# Shaping a minibinder against Cyclase

The target is Cyclase, or possibly one domain of it.

Target sequence: MGGVVSHFEITTVLSASPSQVFDACLDVEAHTRSMASSRERAVGGNTRGRLAVGEMVTFQARHFGVTWQLTARITSWNPPHSFVDEQEAGPFQYWRHVHHFEPHGQGDTLMTDVIDFASPLGPLGRLADVTVLNWYMPRLVRSRNAYLAATL

Starting minibinder: QPGVRVQDGVRNTLPLELMRLARAVVKAYERGGEGAREFAEKLAEKIEDPEELERVEFRIRDMARDPREAEEVIRIVREAYRRKQ

Structure prediction before any mutation:
Amino acid sequence: MGGVVSHFEITTVLSASPSQVFDACLDVEAHTRSMASSRERAVGGNTRGRLAVGEMVTFQARHFGVTWQLTARITSWNPPHSFVDEQEAGPFQYWRHVHHFEPHGQGDTLMTDVIDFASPLGPLGRLADVTVLNWYMPRLVRSRNAYLAATL
Amino acid sequence: QPGVRVQDGVRNTLPLELMRLARAVVKAYERGGEGAREFAEKLAEKIEDPEELERVEFRIRDMARDPREAEEVIRIVREAYRRKQ
């Protein structure tokens, strides 16, 4: 019997076209800038430019006073409507993040982040358990999205 | 008018094993269907009640490439579940 998979969704309206938002979400340097408060850096895989399906990147960041690494792979996409990233390697027992981009009003985008995750096992799971992460992960994604809203 | 919304307080958790089996059914279906029934039977064995079945169906709709695939996979899982009743 493994852990439990938590699910949450965040919807964000962005003042940019679906193609622009799609590209921005795949841009490795834009991602690290959106996560600057956690000192996120791309340290492996495709560390610059935009990711395409099948490609991956390893991010290093600090959370809860420790350094974490996660390798994310783009496992499917349908430009400019959606893409999926999943954990290739990292602390979670499970990670899947679906990005949806729909036209909204006149030239804007309705972006939906659909996230499924299971907290880490062992000592990392004792530090970042499901209760802590159910509170933290939506706030982290919301902070990233606020950055994108301010810059696009 | 940028807005960020979080669906709160209704996080429908699912055992990791069920999530992995649901994904296995979807992937088997996408590869031509071979093995999908076997994974669906394993999944059905572990679903405890109809409410859990509904949560599994919700996740399948999120995993599938389009609504038609989702409904076909859900049909397979439902049939396996009914046979276990």

Every structure and binding outcome here comes from computational prediction, not measurement.

## Round 1: p.Gln7Asn and p.Asp62Trp

Binder Gln7 grazes target Glu9, while binder Asp62 forms a salt bridge with target Arg96 but lies near the similarly charged Asp116. Do p.Gln7Asn and p.Asp62Trp damage binding? They don't: predicted binding improves greatly, and this variant becomes the template for further mutations.

Asn7 hydrogen-bonds to the backbone of target Glu9. Trp62 rests on target Val98 and Val114 and makes a backbone hydrogen bond to Arg96. Replacing charge repulsion with hydrophobic contact plausibly helps, though this round cannot separate the two mutations.

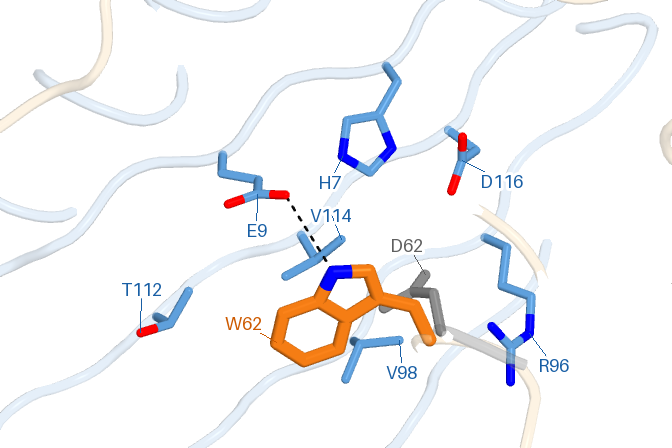
The p.Asp62Trp site, with the old side chain gray, the new one orange, and target residues including Arg96, Val98 and Val114 blue. Here and below, any dashes link polar atoms that lie close in one sampled model; the text follows the consensus of the predictions, so the two can differ.

## Round 2: p.Gly9Leu and p.Arg59Asp

Binder Gly9, in a loop, skims the target. Binder Arg59 contacts target His7, the Val5 backbone and, through a salt bridge, Asp116. With p.Gly9Leu and p.Arg59Asp, is predicted binding stronger or weaker? Much weaker.

No reliable complex emerges. Asp59 would probably repel target Asp116, and leucine may strain the loop.

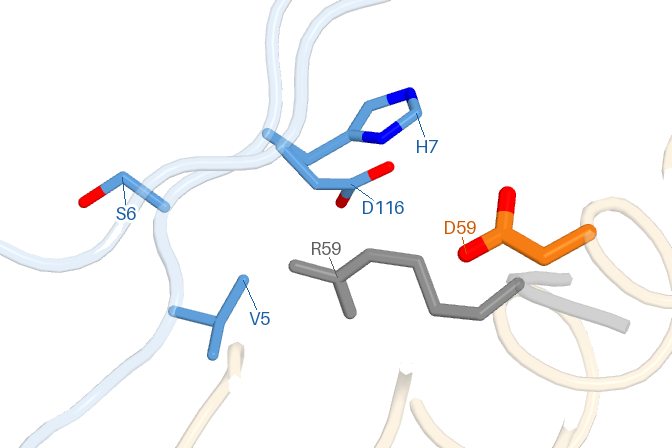
The p.Arg59Asp mutation, overlaid on the template's pose beside target Val5, His7 and Asp116.

## Round 3: p.Arg23Gln

Arg23, in the binder's first helix, pairs with target Glu86 but sits near the positive Arg96. Does p.Arg23Gln give better affinity than the template has? Yes, predicted affinity is better, and the mutation is kept.

Gln23 hydrogen-bonds to target Tyr94. A neutral amide may suit this patch of mixed charges, relieving enough repulsion to offset the lost salt bridge.

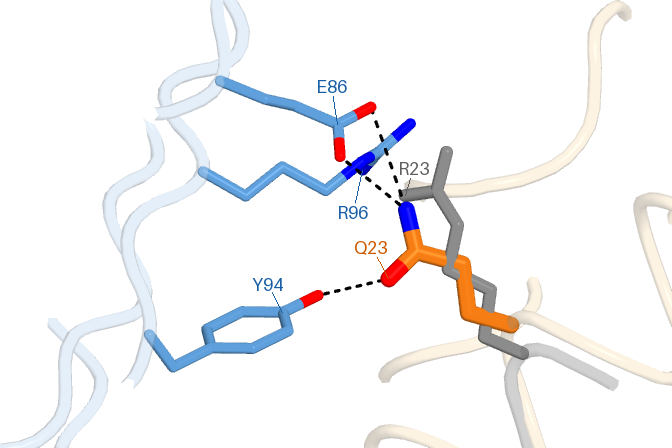
The p.Arg23Gln site with target Glu86, Tyr94 and Arg96.

## Round 4: p.Gln23Arg and p.Met63Tyr

Binder Gln23 bonds to target Tyr94, and binder Met63 leans on target Arg96. Do p.Gln23Arg and p.Met63Tyr make the association less stable? Yes, the modelled association is far less stable.

Arg23 regains its salt bridge to target Glu86, and Tyr63 still meets Arg96. Round 3 suggests that arginine accounts for some of the loss; the tyrosine's share is unknown.

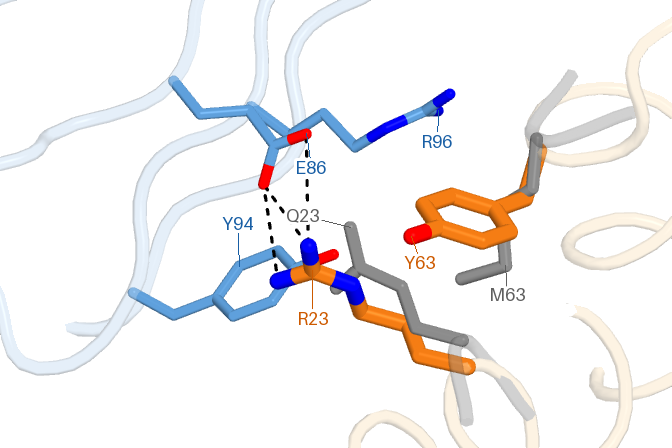
The p.Gln23Arg and p.Met63Tyr sites with target Glu86, Tyr94 and Arg96.

## Round 5: p.Asn7Gln

In the current template, binder Asn7 has no consistent partner. How would binding shift with the reversion p.Asn7Gln? It is predicted to stay about the same, so the template keeps Asn7.

Gln7 only brushes target Glu9. The two amides seem interchangeable, which points to Trp62 as the main source of the gain in round 1.

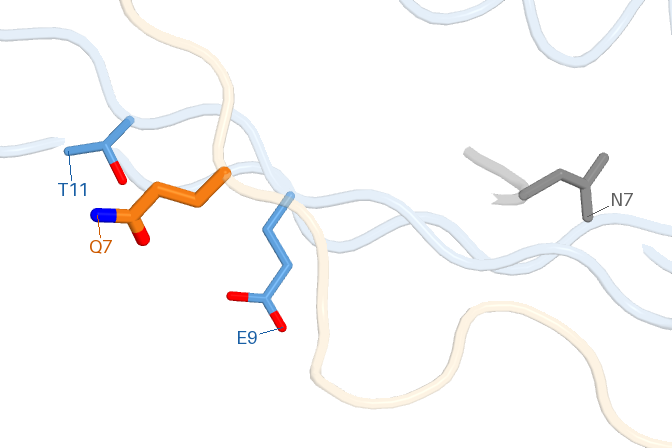
The p.Asn7Gln site near target Glu9 and Thr11, with the template overlaid on the new pose.

## Round 6: p.Leu16Arg and p.Met63Leu

Binder Leu16 nestles among target Gly3, Val5, Gln93 and Tyr94, while binder Met63 touches target Arg96. True or false: p.Leu16Arg with p.Met63Leu changes binding very little? False; predicted binding deteriorates sharply.

The binder cannot be placed with confidence. Forcing a charge into leucine's snug site is a likely cause, although neither mutation is tested alone.

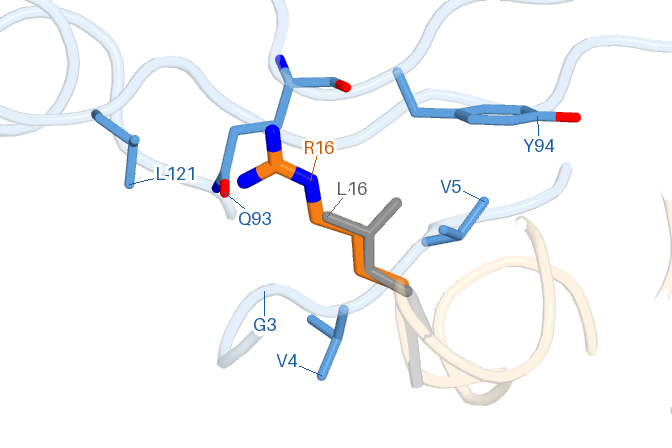
The p.Leu16Arg mutation, overlaid on the template's pose among target Gly3, Val5, Gln93 and Tyr94.

## Round 7: p.Pro2Leu

Pro2, near the binder's N terminus, makes no lasting contact in the template. Does p.Pro2Leu harm binding? It doesn't; computed binding holds steady, and the template is unchanged.

Leu2 reaches target Ala149, but such a small, peripheral contact apparently adds little.

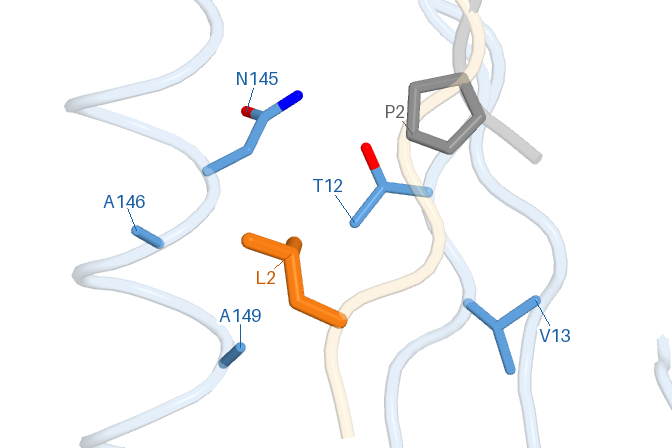
The p.Pro2Leu site near target Val13 and Ala149, with the template overlaid on the new pose.

## Round 8: p.Pro2Ala and p.Phe58Ser

Binder Pro2 still lacks a partner, while Phe58, in the binder's third helix, lies against target His7. Is binding stronger or weaker with p.Pro2Ala and p.Phe58Ser? Stronger, by prediction, and both mutations join the template.

Ala2 lightly touches target Val13 and Ser15, and Ser58 makes no regular contact. Elsewhere, binder Gly3 and Arg5 gain contacts with target Val13, and binder Arg11 settles against target Glu9. The binder's strands may now sit better, but neither mutation can claim the credit alone.

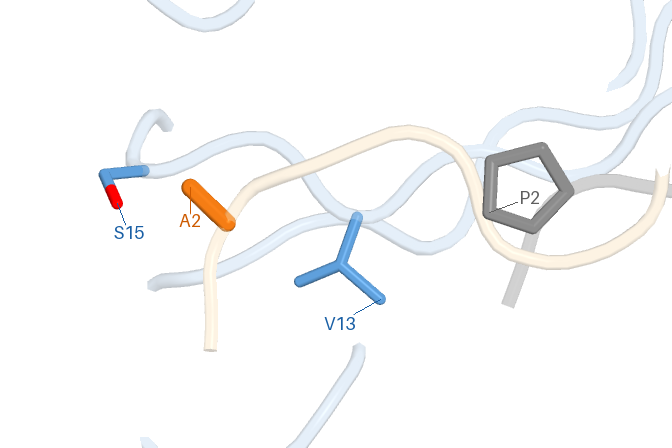
The p.Pro2Ala site near target Val13 and Ser15, with the previous template overlaid on the new pose.

## Round 9: p.Gly3Met and p.Trp62Gln

Binder Gly3 pairs backbone to backbone with target Val13, and binder Trp62 covers target Val98, His100 and Val114. Do p.Gly3Met and p.Trp62Gln improve affinity? No, predicted affinity is far poorer.

Both positions keep their backbone hydrogen bonds, but Gln62 leaves the patch under the tryptophan uncovered. That lost packing is the likelier cause, though Met3 may contribute.

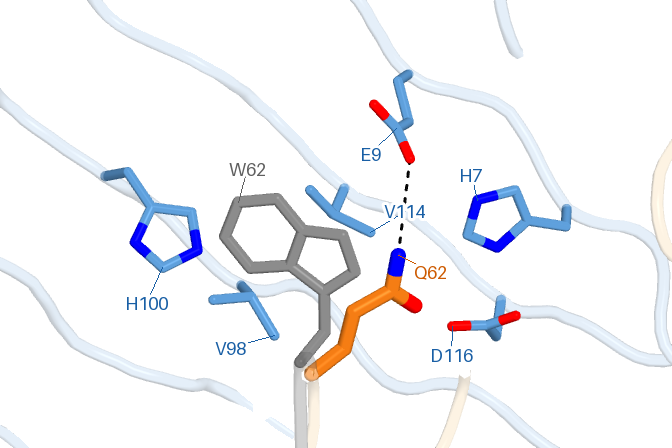
The p.Trp62Gln site with target Val98, His100 and Val114.

## Round 10: p.Leu14Met

Leu14, on the binder's second strand, pairs with the backbone of target Val5. Does p.Leu14Met destabilize the association? Yes, it is predicted to be less stable.

Met14 preserves the pairing, while binder Arg5 loses its contact with target Val13. The local contacts don't explain the decline.

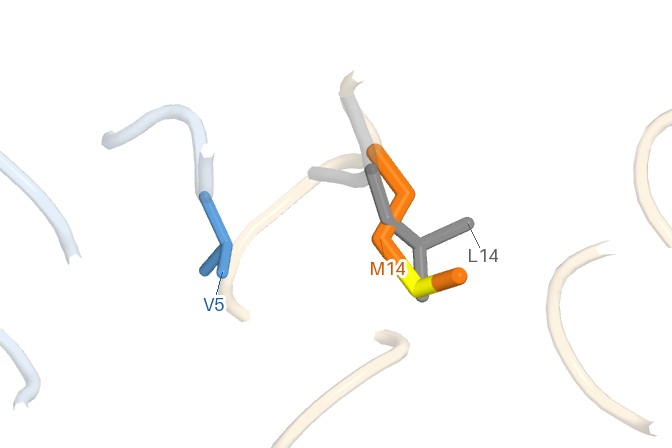
The p.Leu14Met site beside target Val5.

## Round 11: p.Arg59Tyr and p.Trp62Arg

Binder Arg59 forms a salt bridge with target Asp116, and binder Trp62 lies across target Val98, His100 and Val114. How would binding shift with p.Arg59Tyr and p.Trp62Arg? It is expected to weaken severely.

The prediction finds no dependable arrangement. The pair probably removes the salt bridge while setting a charge against two hydrophobic valines.

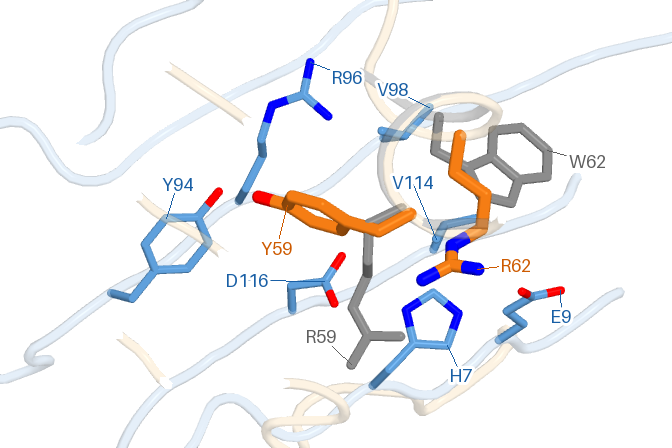
The p.Arg59Tyr and p.Trp62Arg mutations, overlaid on the template's pose near target His7, Val98, Val114 and Asp116.

## Round 12: p.Met19Trp

Met19, in the binder's first helix, fits against target Val5, Tyr94 and Asp116. True or false: p.Met19Trp makes little difference? False; modelled binding is much worse.

Trp19 keeps those neighbours and adds a hydrogen bond to Tyr94, but binder Leu16 loses its packing against target Gly3 and Tyr94. The bulky ring seems to make room at Leu16's expense.

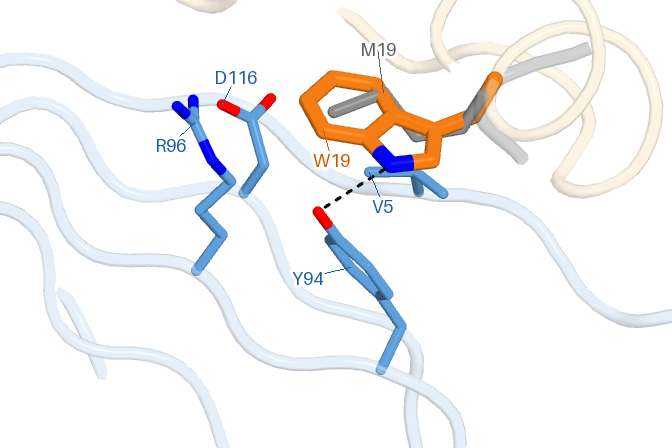
The p.Met19Trp site with target Val5, Tyr94 and Asp116.

## Round 13: p.Asn7Glu

Binder Asn7 now makes a backbone hydrogen bond to target Arg142. Does p.Asn7Glu damage binding? It does; predicted binding suffers.

Glu7 finds no stable partner, binder Arg5 loses its backbone pairing with target Thr11, and binder Val10 slips off target Ser6 and Asn134. Since the similarly sized glutamine is tolerated in round 5, the negative charge is the likely problem.

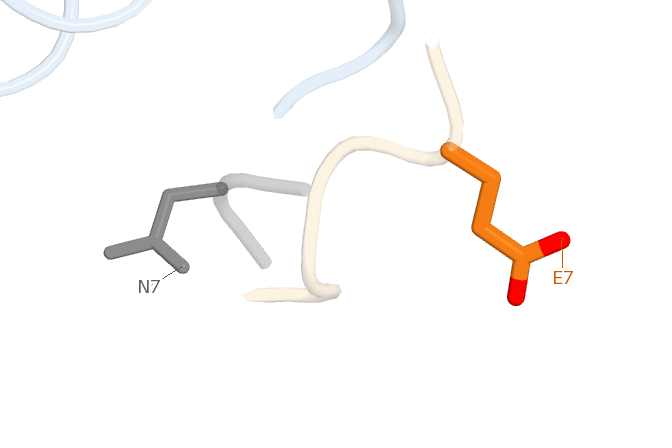
The p.Asn7Glu site, with the template overlaid on the new pose and no target residue close enough to draw.

## Round 14: p.Arg11Val and p.Trp62Tyr

Binder Arg11 pairs with the backbone of target His7 and forms a salt bridge with Glu9. Binder Trp62 covers target Val98, His100 and Val114. Do p.Arg11Val and p.Trp62Tyr make binding stronger or weaker? Weaker, in the prediction.

Val11 gives up both bonds and touches target Ser6 and Asn134, which binder Val10 no longer reaches. Tyr62 contacts target His7, His100 and Val114 and hydrogen-bonds to Glu9, but misses Val98. Either the disturbed strand or the smaller ring could be responsible.

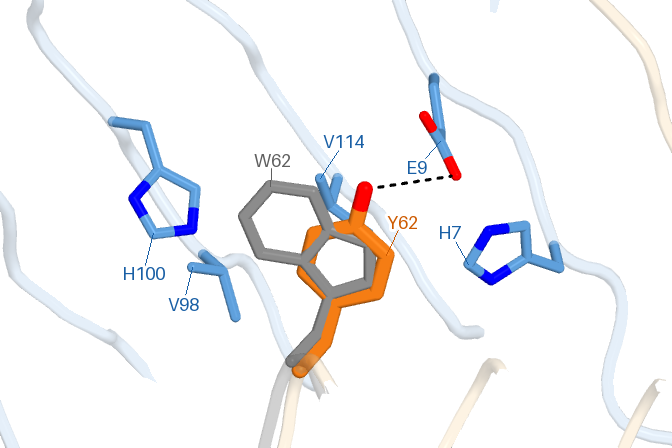
The p.Trp62Tyr site with target His7, Glu9, Val98, His100 and Val114.

## Round 15: p.Met19Phe

Binder Met19 sits among target Val5, Tyr94 and Asp116. Does p.Met19Phe offer better affinity than the template? No, computed affinity is poorer.

Phe19 touches the same three residues, but binder Met63 loses contact with target Arg96. Together with round 12, this suggests that flexible methionine fits where rigid rings crowd their neighbours, with the larger ring costing more.

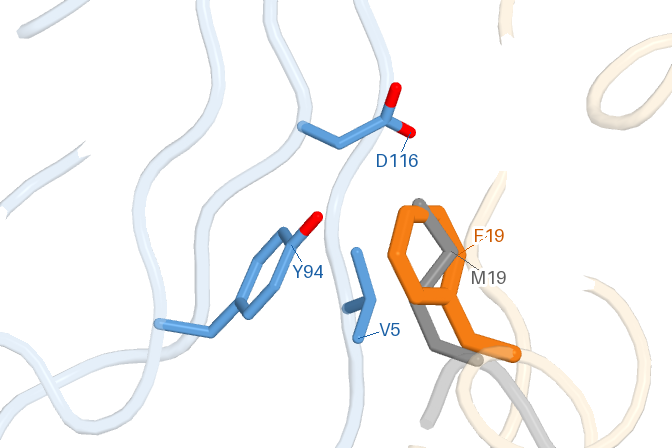
The p.Met19Phe site with target Val5, Tyr94 and Asp116.

## Round 16: p.Asn12Ile

Asn12, on the binder's second strand, shares a backbone hydrogen bond with target His7. Does p.Asn12Ile make the complex less stable? Yes, predicted stability falls steeply.

Ile12 loses that bond and rests on target Val4 and Ser6. Despite some new contacts nearby, binder Arg11 loses its salt bridge to target Glu9, and binder Trp62 parts from target His100. Isoleucine may pull the strand into a less favorable alignment.

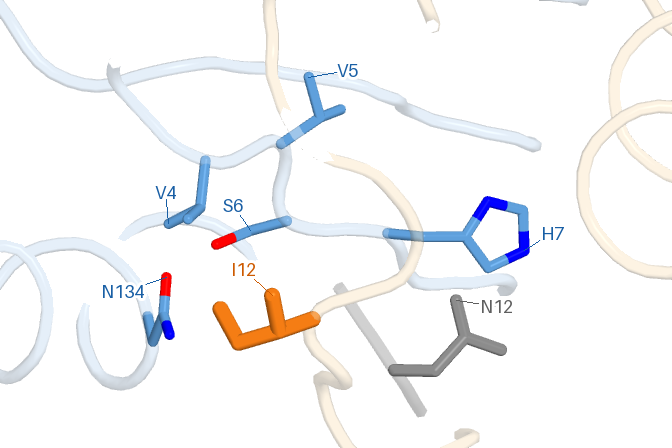
The p.Asn12Ile site with target Val4, Ser6 and His7.

## Round 17: p.Val10Ala

Val10, in the loop between the binder's strands, presses against target Ser6 and Asn134. How would binding shift with p.Val10Ala? It is predicted to weaken.

Ala10 holds neither contact, and neighbouring Arg11 loses its backbone bond to target His7. Valine's extra bulk probably braces the loop and the strand that follows.

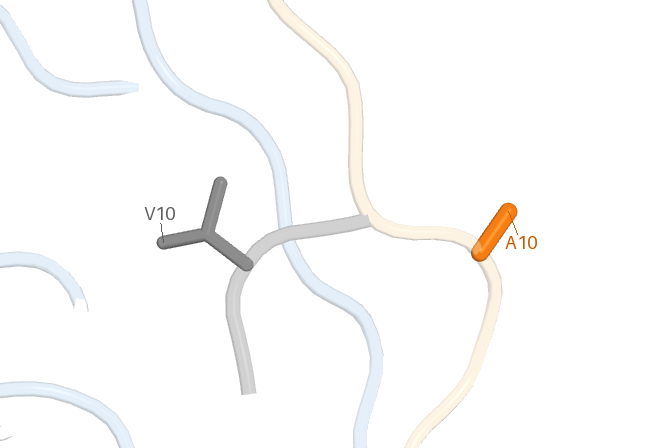
The p.Val10Ala site, with the template overlaid on the new pose and no target residue close enough to draw.

## What Cyclase wants from a binder

The best design is the template from round 8, carrying p.Pro2Ala, p.Gln7Asn, p.Arg23Gln, p.Phe58Ser and p.Asp62Trp. Its interface is confidently modelled, and its predicted binding is far better than the starting design's.

Final sequence: QAGVRVNDGVRNTLPLELMRLAQAVVKAYERGGEGAREFAEKLAEKIEDPEELERVESRIRWMARDPREAEEVIRIVREAYRRKQ

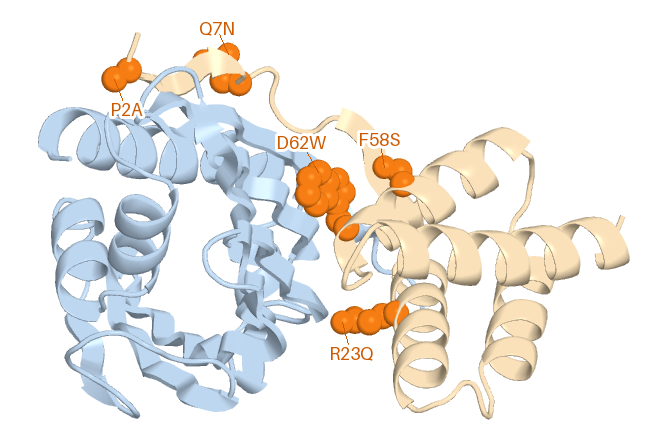
The final complex, with the target pale blue, the binder pale orange, and side chains that differ from the start as orange spheres.

The predictions favor a binder whose two strands pair with the target's backbone from Val5 to Val13. Binder Gly3, Arg5, Arg11, Asn12 and Leu14 supply those bonds, Arg11 adds a salt bridge to target Glu9, and binder Val10 supports the loop. Side chains matter even where the backbone does the bonding: asparagine is preferred to isoleucine at position 12, and leucine to methionine at 14.

On the binder's helices, the predictions favor tryptophan at 62 over target Val98, His100 and Val114, and leucine at 16 with flexible methionine at 19 against target Val5 and Tyr94. Neutral glutamine suits position 23. Arg59 appears worth keeping opposite target Asp116, although it, like Leu16 and Trp62, is only changed alongside another residue.

They argue against aromatic rings at binder position 19, a negative charge at 7, a positive charge at 23 and a smaller side chain at 10, and probably against charges at 16 or 62. A new contact is unlikely to help if it displaces the ones around it.